User: What surface does this 67-residue minibinder cover on its target, a bacterial nucleotidyltransferase?

Target: MYKYVEDKQFLSRMRSLCGEIMQDLCHTLKEEYDIGASFYLVGSGARNLILQNANQPIDLDYNLEITRIDDWEDCKEIKECVRKAFNIVLREYGWSDCQDSTSSLTTEKRHFNQGNSTEFSMDICIVCEDTDGNYHRLIHDKRCFPNRYFWNQAPNSRNIREKAKYIKEKGKWTLVREQYLKIKKQYLTSNDYNHSSFICYIEAVNNVYNSRKHWN

Starting binder: MTITITITYYSDGDDVAYYIEFKVDNDDDDGNDYYQAYFEAPSGSDAERLRALGDFIERFMRRHVLL

Computed backbone of the complex, before any changes:
């Protein structure tokens, strides 16, 4: 039973708390490691596309953008500094240490003690912007010996952003929300966990845009 | 479409940072795209910092909020 999360008070509380944690992370990176950083909420959390299946946990996706650092090429050191800083912050909130995955740092699931008790977690993707405006994601490839850390250029999303803007300007964003729910349902009910929320979003936007001749 | 921007100013000596929230009301029922951003201001006068904040907000909106 999949549906959009519509509890506005819960979403506001969750975003507010996670924003405070991210502010503390940026502060800690500056104080402990002299790393300049910014952050922004991305993905379903930013686009009001947060889906929940019954009472299952949800997650918020953040980009942590490195804006100032002495050595841009030492990707292992960068991720370790961010991980250590994040753990300092998480411990101040009473949360367990984060998990280091290939493309992100992920918190444990948490819930509020009063009100809506839906569990949520944070996924932090470390990024930087090159001089051409393209984003790179910091990857920790655990399949290699020794483990590799590198900046991986993210797929060009400019085309998708322009399509999304066009759909919004024509007042048809509801079609994207319907498509995104359909696609997420299809993958989830078939136990397909190999399609990220971002890939599902791209698919939804493309499907709606490509059918624009049939809009009312 | 209505965009509400909330800015929280932080100051600690010469260090200034801004936390910015964007609430985007679309023509849909709850029209509530949300963006959160953090910006560490450069050293300088209050006027220079406000100008840098304006430049940051303009770029962020063009890159993330309006697209």

Expert: It covers an exposed strand edge, around target S38 to L41, and the neighbouring helices. The binder's third strand pairs with that edge, while its helix lies over target Y40. All structures and outcomes here are predictions, with no measured affinities behind them.

User: Call the best design so far the baseline. Would swapping it for the N32D variant improve binding?

Expert: No, the prediction is a lateral change. This binder loop residue only grazes target N48 with either side chain, so the added charge has no evident partner.

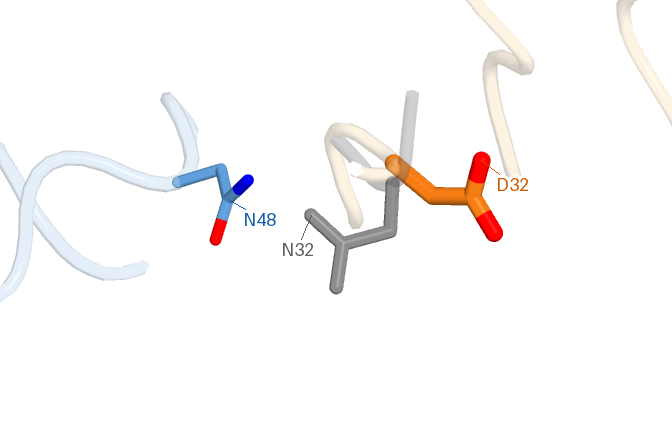
N32D beside target N48, with the old side chain gray, the new one orange and the target blue. In every panel, a dashed line is a polar contact in that particular model; a bond that most other predictions lack is treated as absent in the text.

User: Is binding preserved, improved or reduced following N32Y+Y38W?

Expert: Preserved, as modelled. Binder Y32 skims target R15 and N48. In the third strand, W38 keeps tyrosine's contacts and adds target Q23, suggesting room for a larger ring. Binder E40, however, loses its salt bridge to target K30.

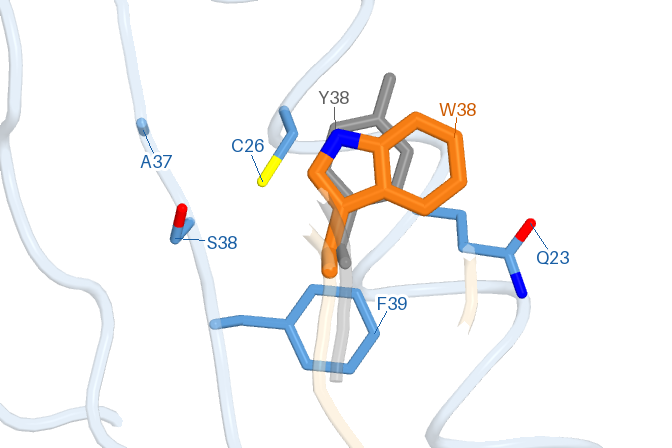
Y38W with target Q23, C26 and F39.

User: In which direction does binding move with Y19E+N32L?

Expert: Sharply downward, in the prediction, and the binder cannot be placed reliably. Its second-strand Y19 normally rests against target Q23 and F39. Trading that ring for a charge may be costly, but the loop replacement could contribute too.

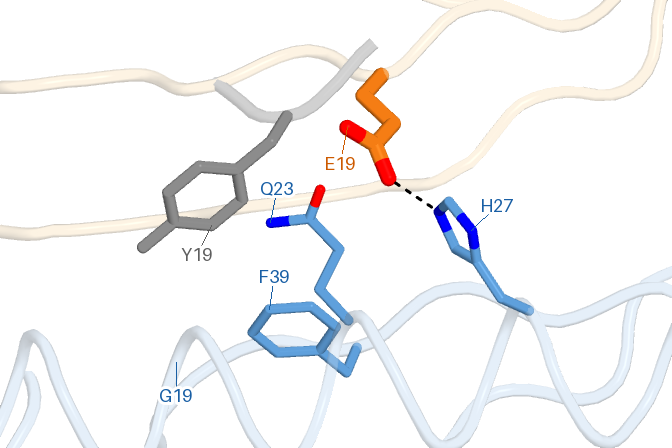
Y19E with target Q23 and F39.

User: How would you characterise the effect of Q36I?

Expert: Unfavourable: predicted binding suffers, and the pose is uncertain. The third-strand glutamine hydrogen-bonds to target Y62 and the backbone of target R15. Isoleucine's side chain can do neither, a plausible reason for the loss.

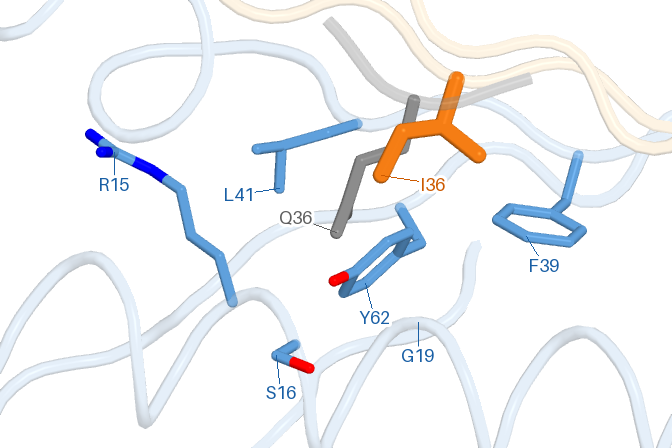
Q36I with target R15, L41 and Y62.

User: What happens when the binder carries Y35V?

Expert: Binding is expected to deteriorate. This third-strand tyrosine sits against target A46, whereas the shorter valine scarcely reaches A46 or L41. The pose shifts, suggesting that the ring helps seat the strand.

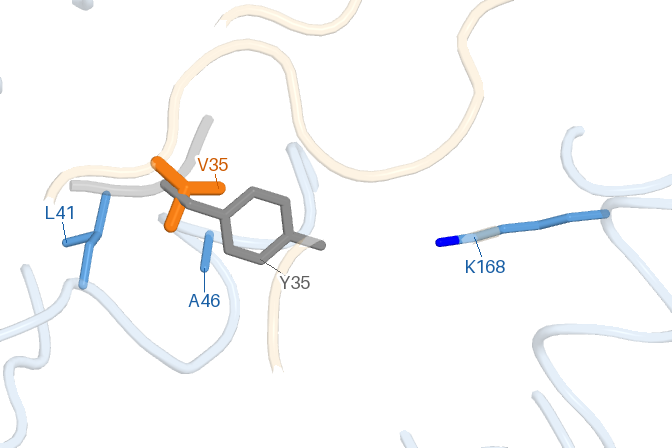
Y35V with target L41, A46 and K168.

User: Tighter or looser after Y10R?

Expert: Much tighter, by prediction, making this the baseline. In the first strand, arginine keeps the hydrogen bond to target Q23, lies along that residue and forms a salt bridge with target D24. A long, positive side chain appears to suit this acidic stretch of helix. Binder E40 also gains a bridge to target R68.

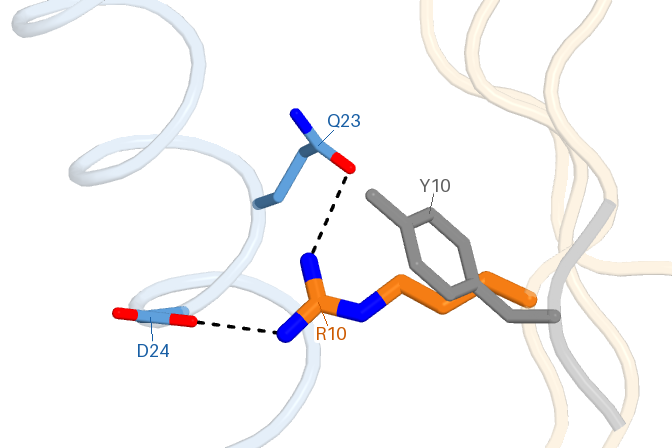
Y10R with target Q23 and D24.

User: Would adopting D15E+Y38S improve on that baseline?

Expert: No, it is a large predicted setback. Second-strand E15 retains aspartate's salt bridge to target K30. Binder S38 still bonds to target F39 but gives up the ring's contacts with target Q23 and C26. That looks the likelier cause, though it is not isolated.

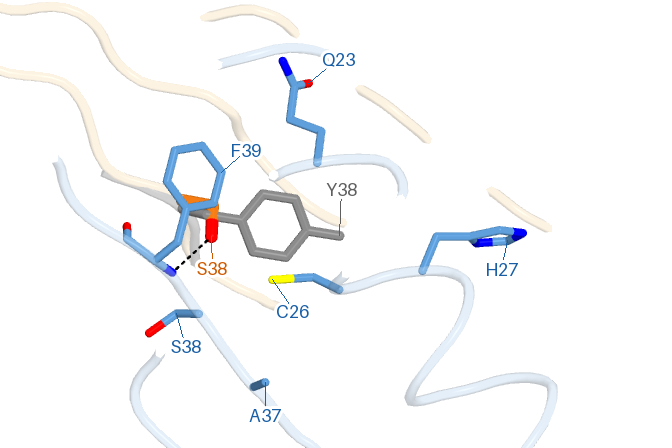
Y38S with target Q23, C26 and F39.

User: Does A37E+E40R preserve, improve or reduce binding?

Expert: Computed binding is greatly reduced, with no dependable pose. In the third strand, binder A37 lies near target F39 and Y40, while E40 bridges to target K30 and R68. Crowding at 37, charge repulsion at 40, or both could be responsible.

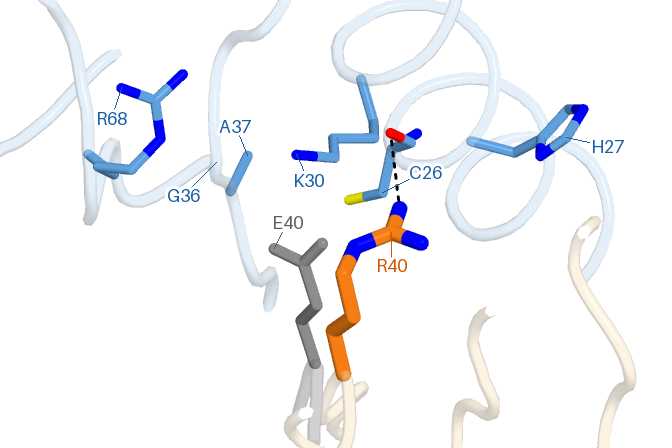
E40R with target K30 and R68.

User: Which way does binding go with D29L+E40D?

Expert: Steeply downward, as predicted. Binder loop position 29 loses its faint touch on target T174. Binder D40 holds target K30 but no longer R68, perhaps for lack of reach, and binder L66 loses contacts too. Neither replacement can be blamed alone.

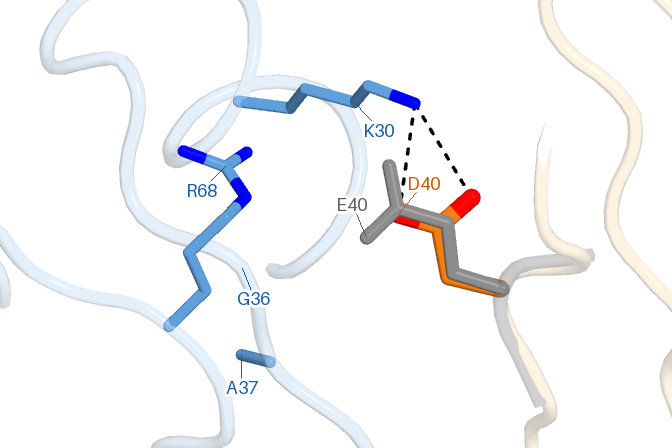
E40D with target K30 and R68.

User: What is the effect of D33E?

Expert: Neutral: modelled binding is about the same. The longer third-strand acid keeps its salt bridge to target K168 and adds target R47, without evident benefit.

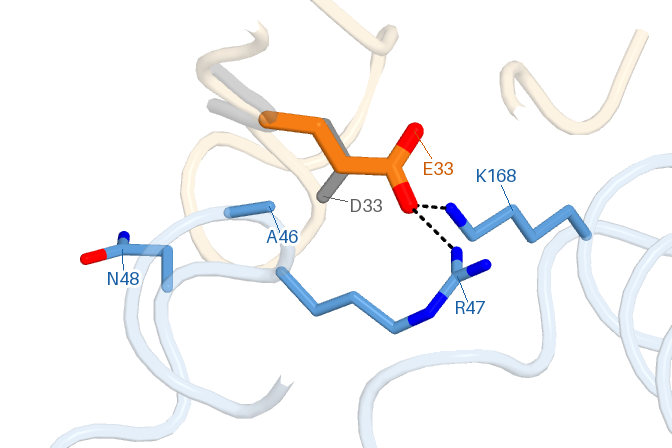
D33E with target R47 and K168.

User: What becomes of binding with D33E+A37S?

Expert: It is expected to improve, and both replacements join the baseline. Binder E33 keeps its bridge to target K168 and leans on target R47. Where alanine made little contact, S37 hydrogen-bonds to the backbone of target F39. Since D33E alone is neutral, serine seems to make the difference, at least alongside E33.

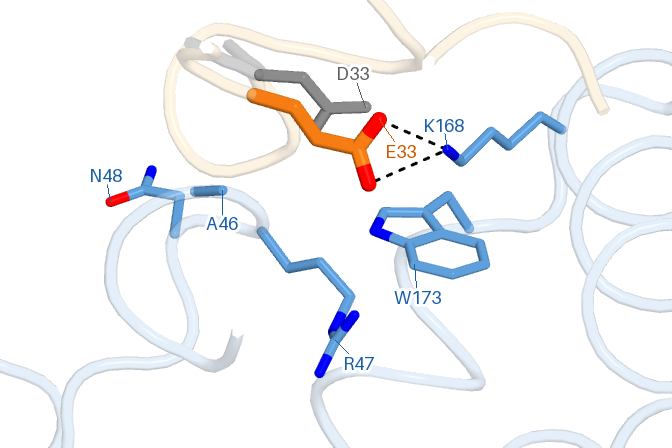
D33E with target R47, K168 and W173.

User: Is F22I+D29P tighter or looser?

Expert: Tighter in the prediction, so both carry forward. Second-strand position 22 has no lasting target contact either way, and P29 gives up aspartate's salt bridge to target K8. Binder S37 and F56 settle against target Y40, while binder R10 loses target D24. These contacts do not clearly explain the gain, though proline may stiffen the loop.

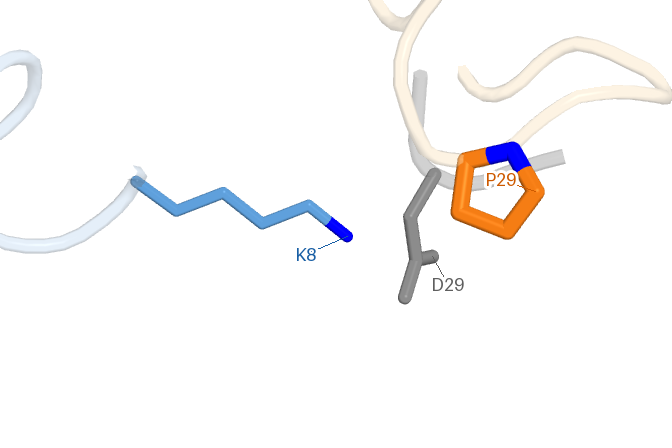
D29P with target K8.

User: Would switching to the D28S variant be an improvement?

Expert: No, it is computed to be a sideways move. This loop position stays peripheral, brushing target T174 and R177 before, and W173 and T174 after.

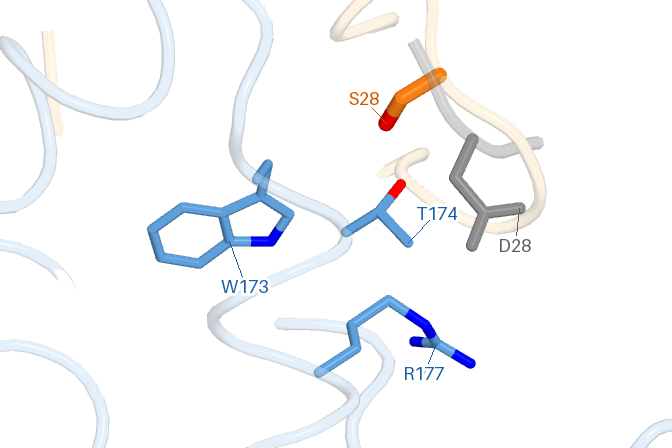
D28S with target W173, T174 and R177.

User: Is binding preserved, improved or reduced after S37I?

Expert: Greatly reduced, according to the prediction. Isoleucine still meets target Y40 but loses the hydrogen bond to the backbone of target F39. Alanine also lacks that bond, so branched bulk may add a penalty of its own.

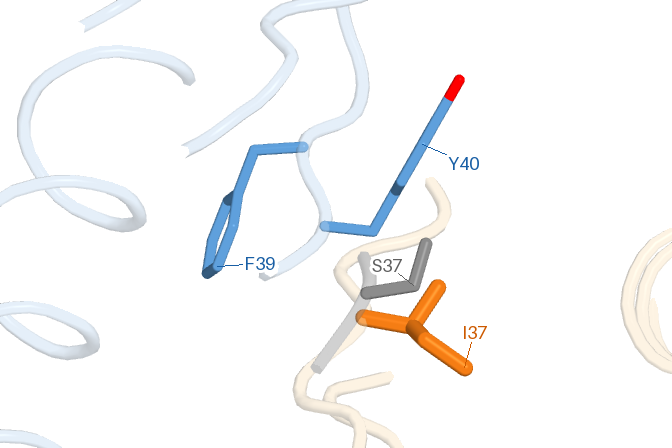
S37I with target F39 and Y40.

User: What direction does binding take with Y38E+R63Y?

Expert: Downward, as modelled. Binder E38 loses contact with target C26. On the binder's helix, Y63 forfeits arginine's salt bridge to target E129 and hydrogen bond to target G133, while its backbone bonds to target R161. Either replacement could matter.

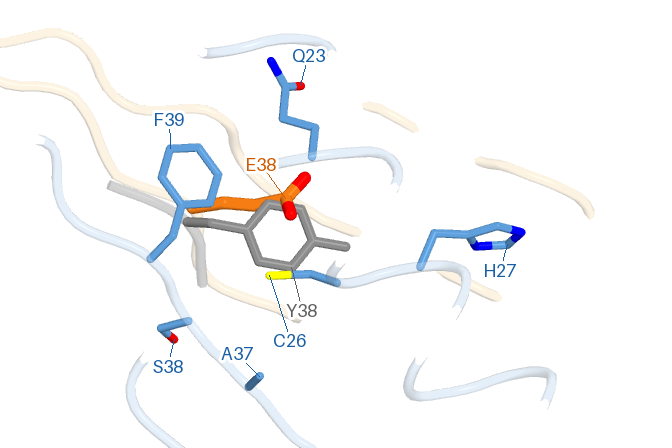
Y38E with target Q23, C26 and F39.

User: How would you describe the effect of Q36Y+S37A?

Expert: Strongly unfavourable for predicted binding. Binder Y36 keeps its backbone pairing with target L41 but trades the bonds to target R15 and Y62 for one to Q23. Binder A37 cannot supply serine's bond to target F39. The losses may compound.

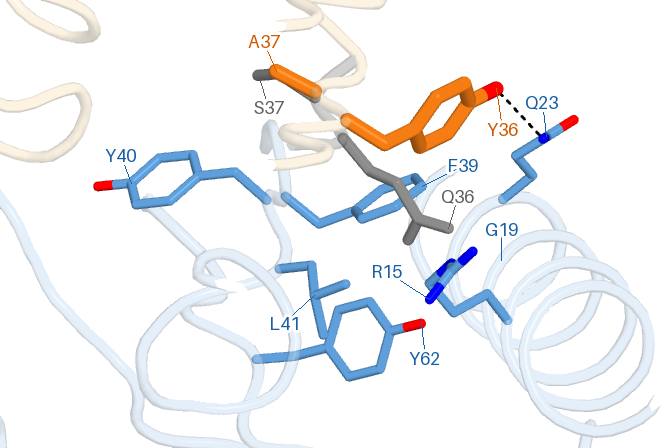
Q36Y+S37A with target R15, Q23, F39 and Y62.

User: What happens with Y34L+Y38T?

Expert: Binding is predicted to weaken. Both third-strand positions keep their backbone hydrogen bonds, but L34 loses target N48 and T38 loses target Q23. The smaller side chains probably cover the surface less well, although their effects cannot be separated.

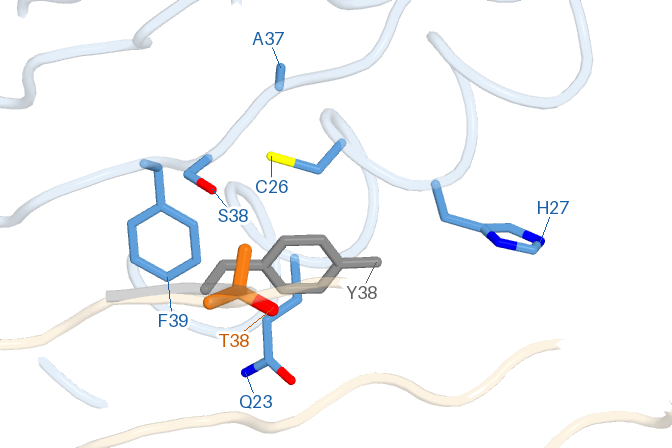
Y38T with target Q23, C26 and F39.

User: Tighter or looser with G31L+Q36N?

Expert: Looser, by prediction. In the binder loop, leucine rests on target W173, which glycine hardly reaches. Binder N36 keeps the strand pairing but loses the bonds to target R15 and Y62. Its amide may be too short, though losing glycine's flexibility could also hurt.

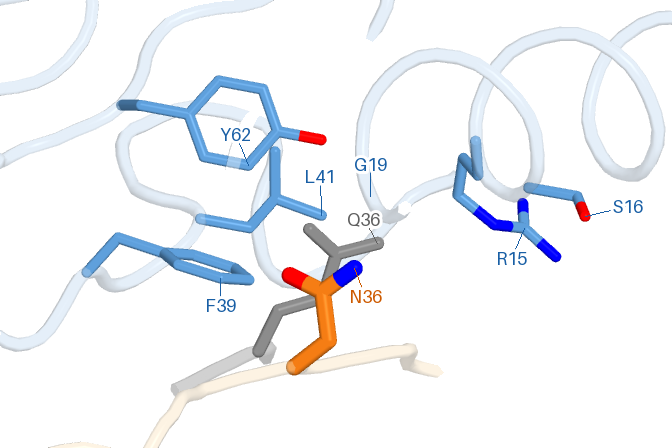
Q36N with target R15, L41 and Y62.

User: Which design comes out best overall?

Expert: The one carrying Y10R+F22I+D29P+D33E+A37S. It has a confidently modelled interface and is predicted to bind far better than the start.

Its sequence: MTITITITYRSDGDDVAYYIEIKVDNDDPDGNEYYQSYFEAPSGSDAERLRALGDFIERFMRRHVLL

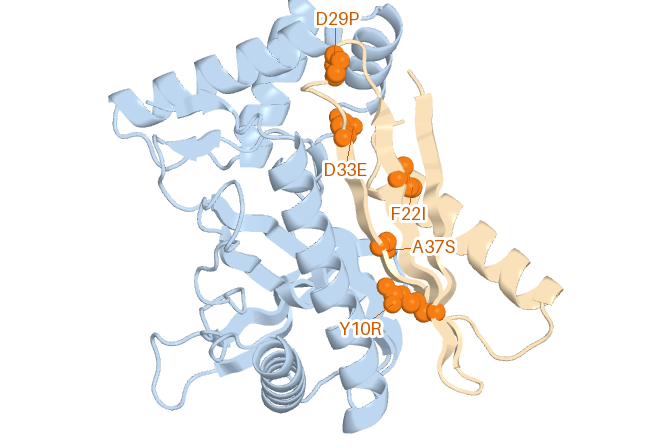
The whole final complex, with the target pale blue, the binder pale orange and side chains that differ from the start as orange spheres.

User: What does this target want from a binder?

Expert: The predictions favour a third strand paired with the target's exposed edge, carrying glutamine at 36 to reach target R15 and Y62, and a small hydrogen-bonding serine at 37. Around these, they favour tyrosine at binder 35 and, judging from combined replacements, aromatic rings at 19, 34 and 38.

On the flanks, they favour arginine at binder 10, near target Q23 and the acidic E20 and D24. With less certainty, they support glutamate at binder 40 facing target K30, and arginine at binder 63 facing target E129. Binder I22 and P29 help as a pair, for unclear reasons, while the replacements tried at 28 and 33, and aspartate at 32, do little alone.

For predicted binding, avoid isoleucine at binder 36 or 37 and valine at 35. Be wary, too, of removing the other interface rings or of shortening or reversing the acid at 40.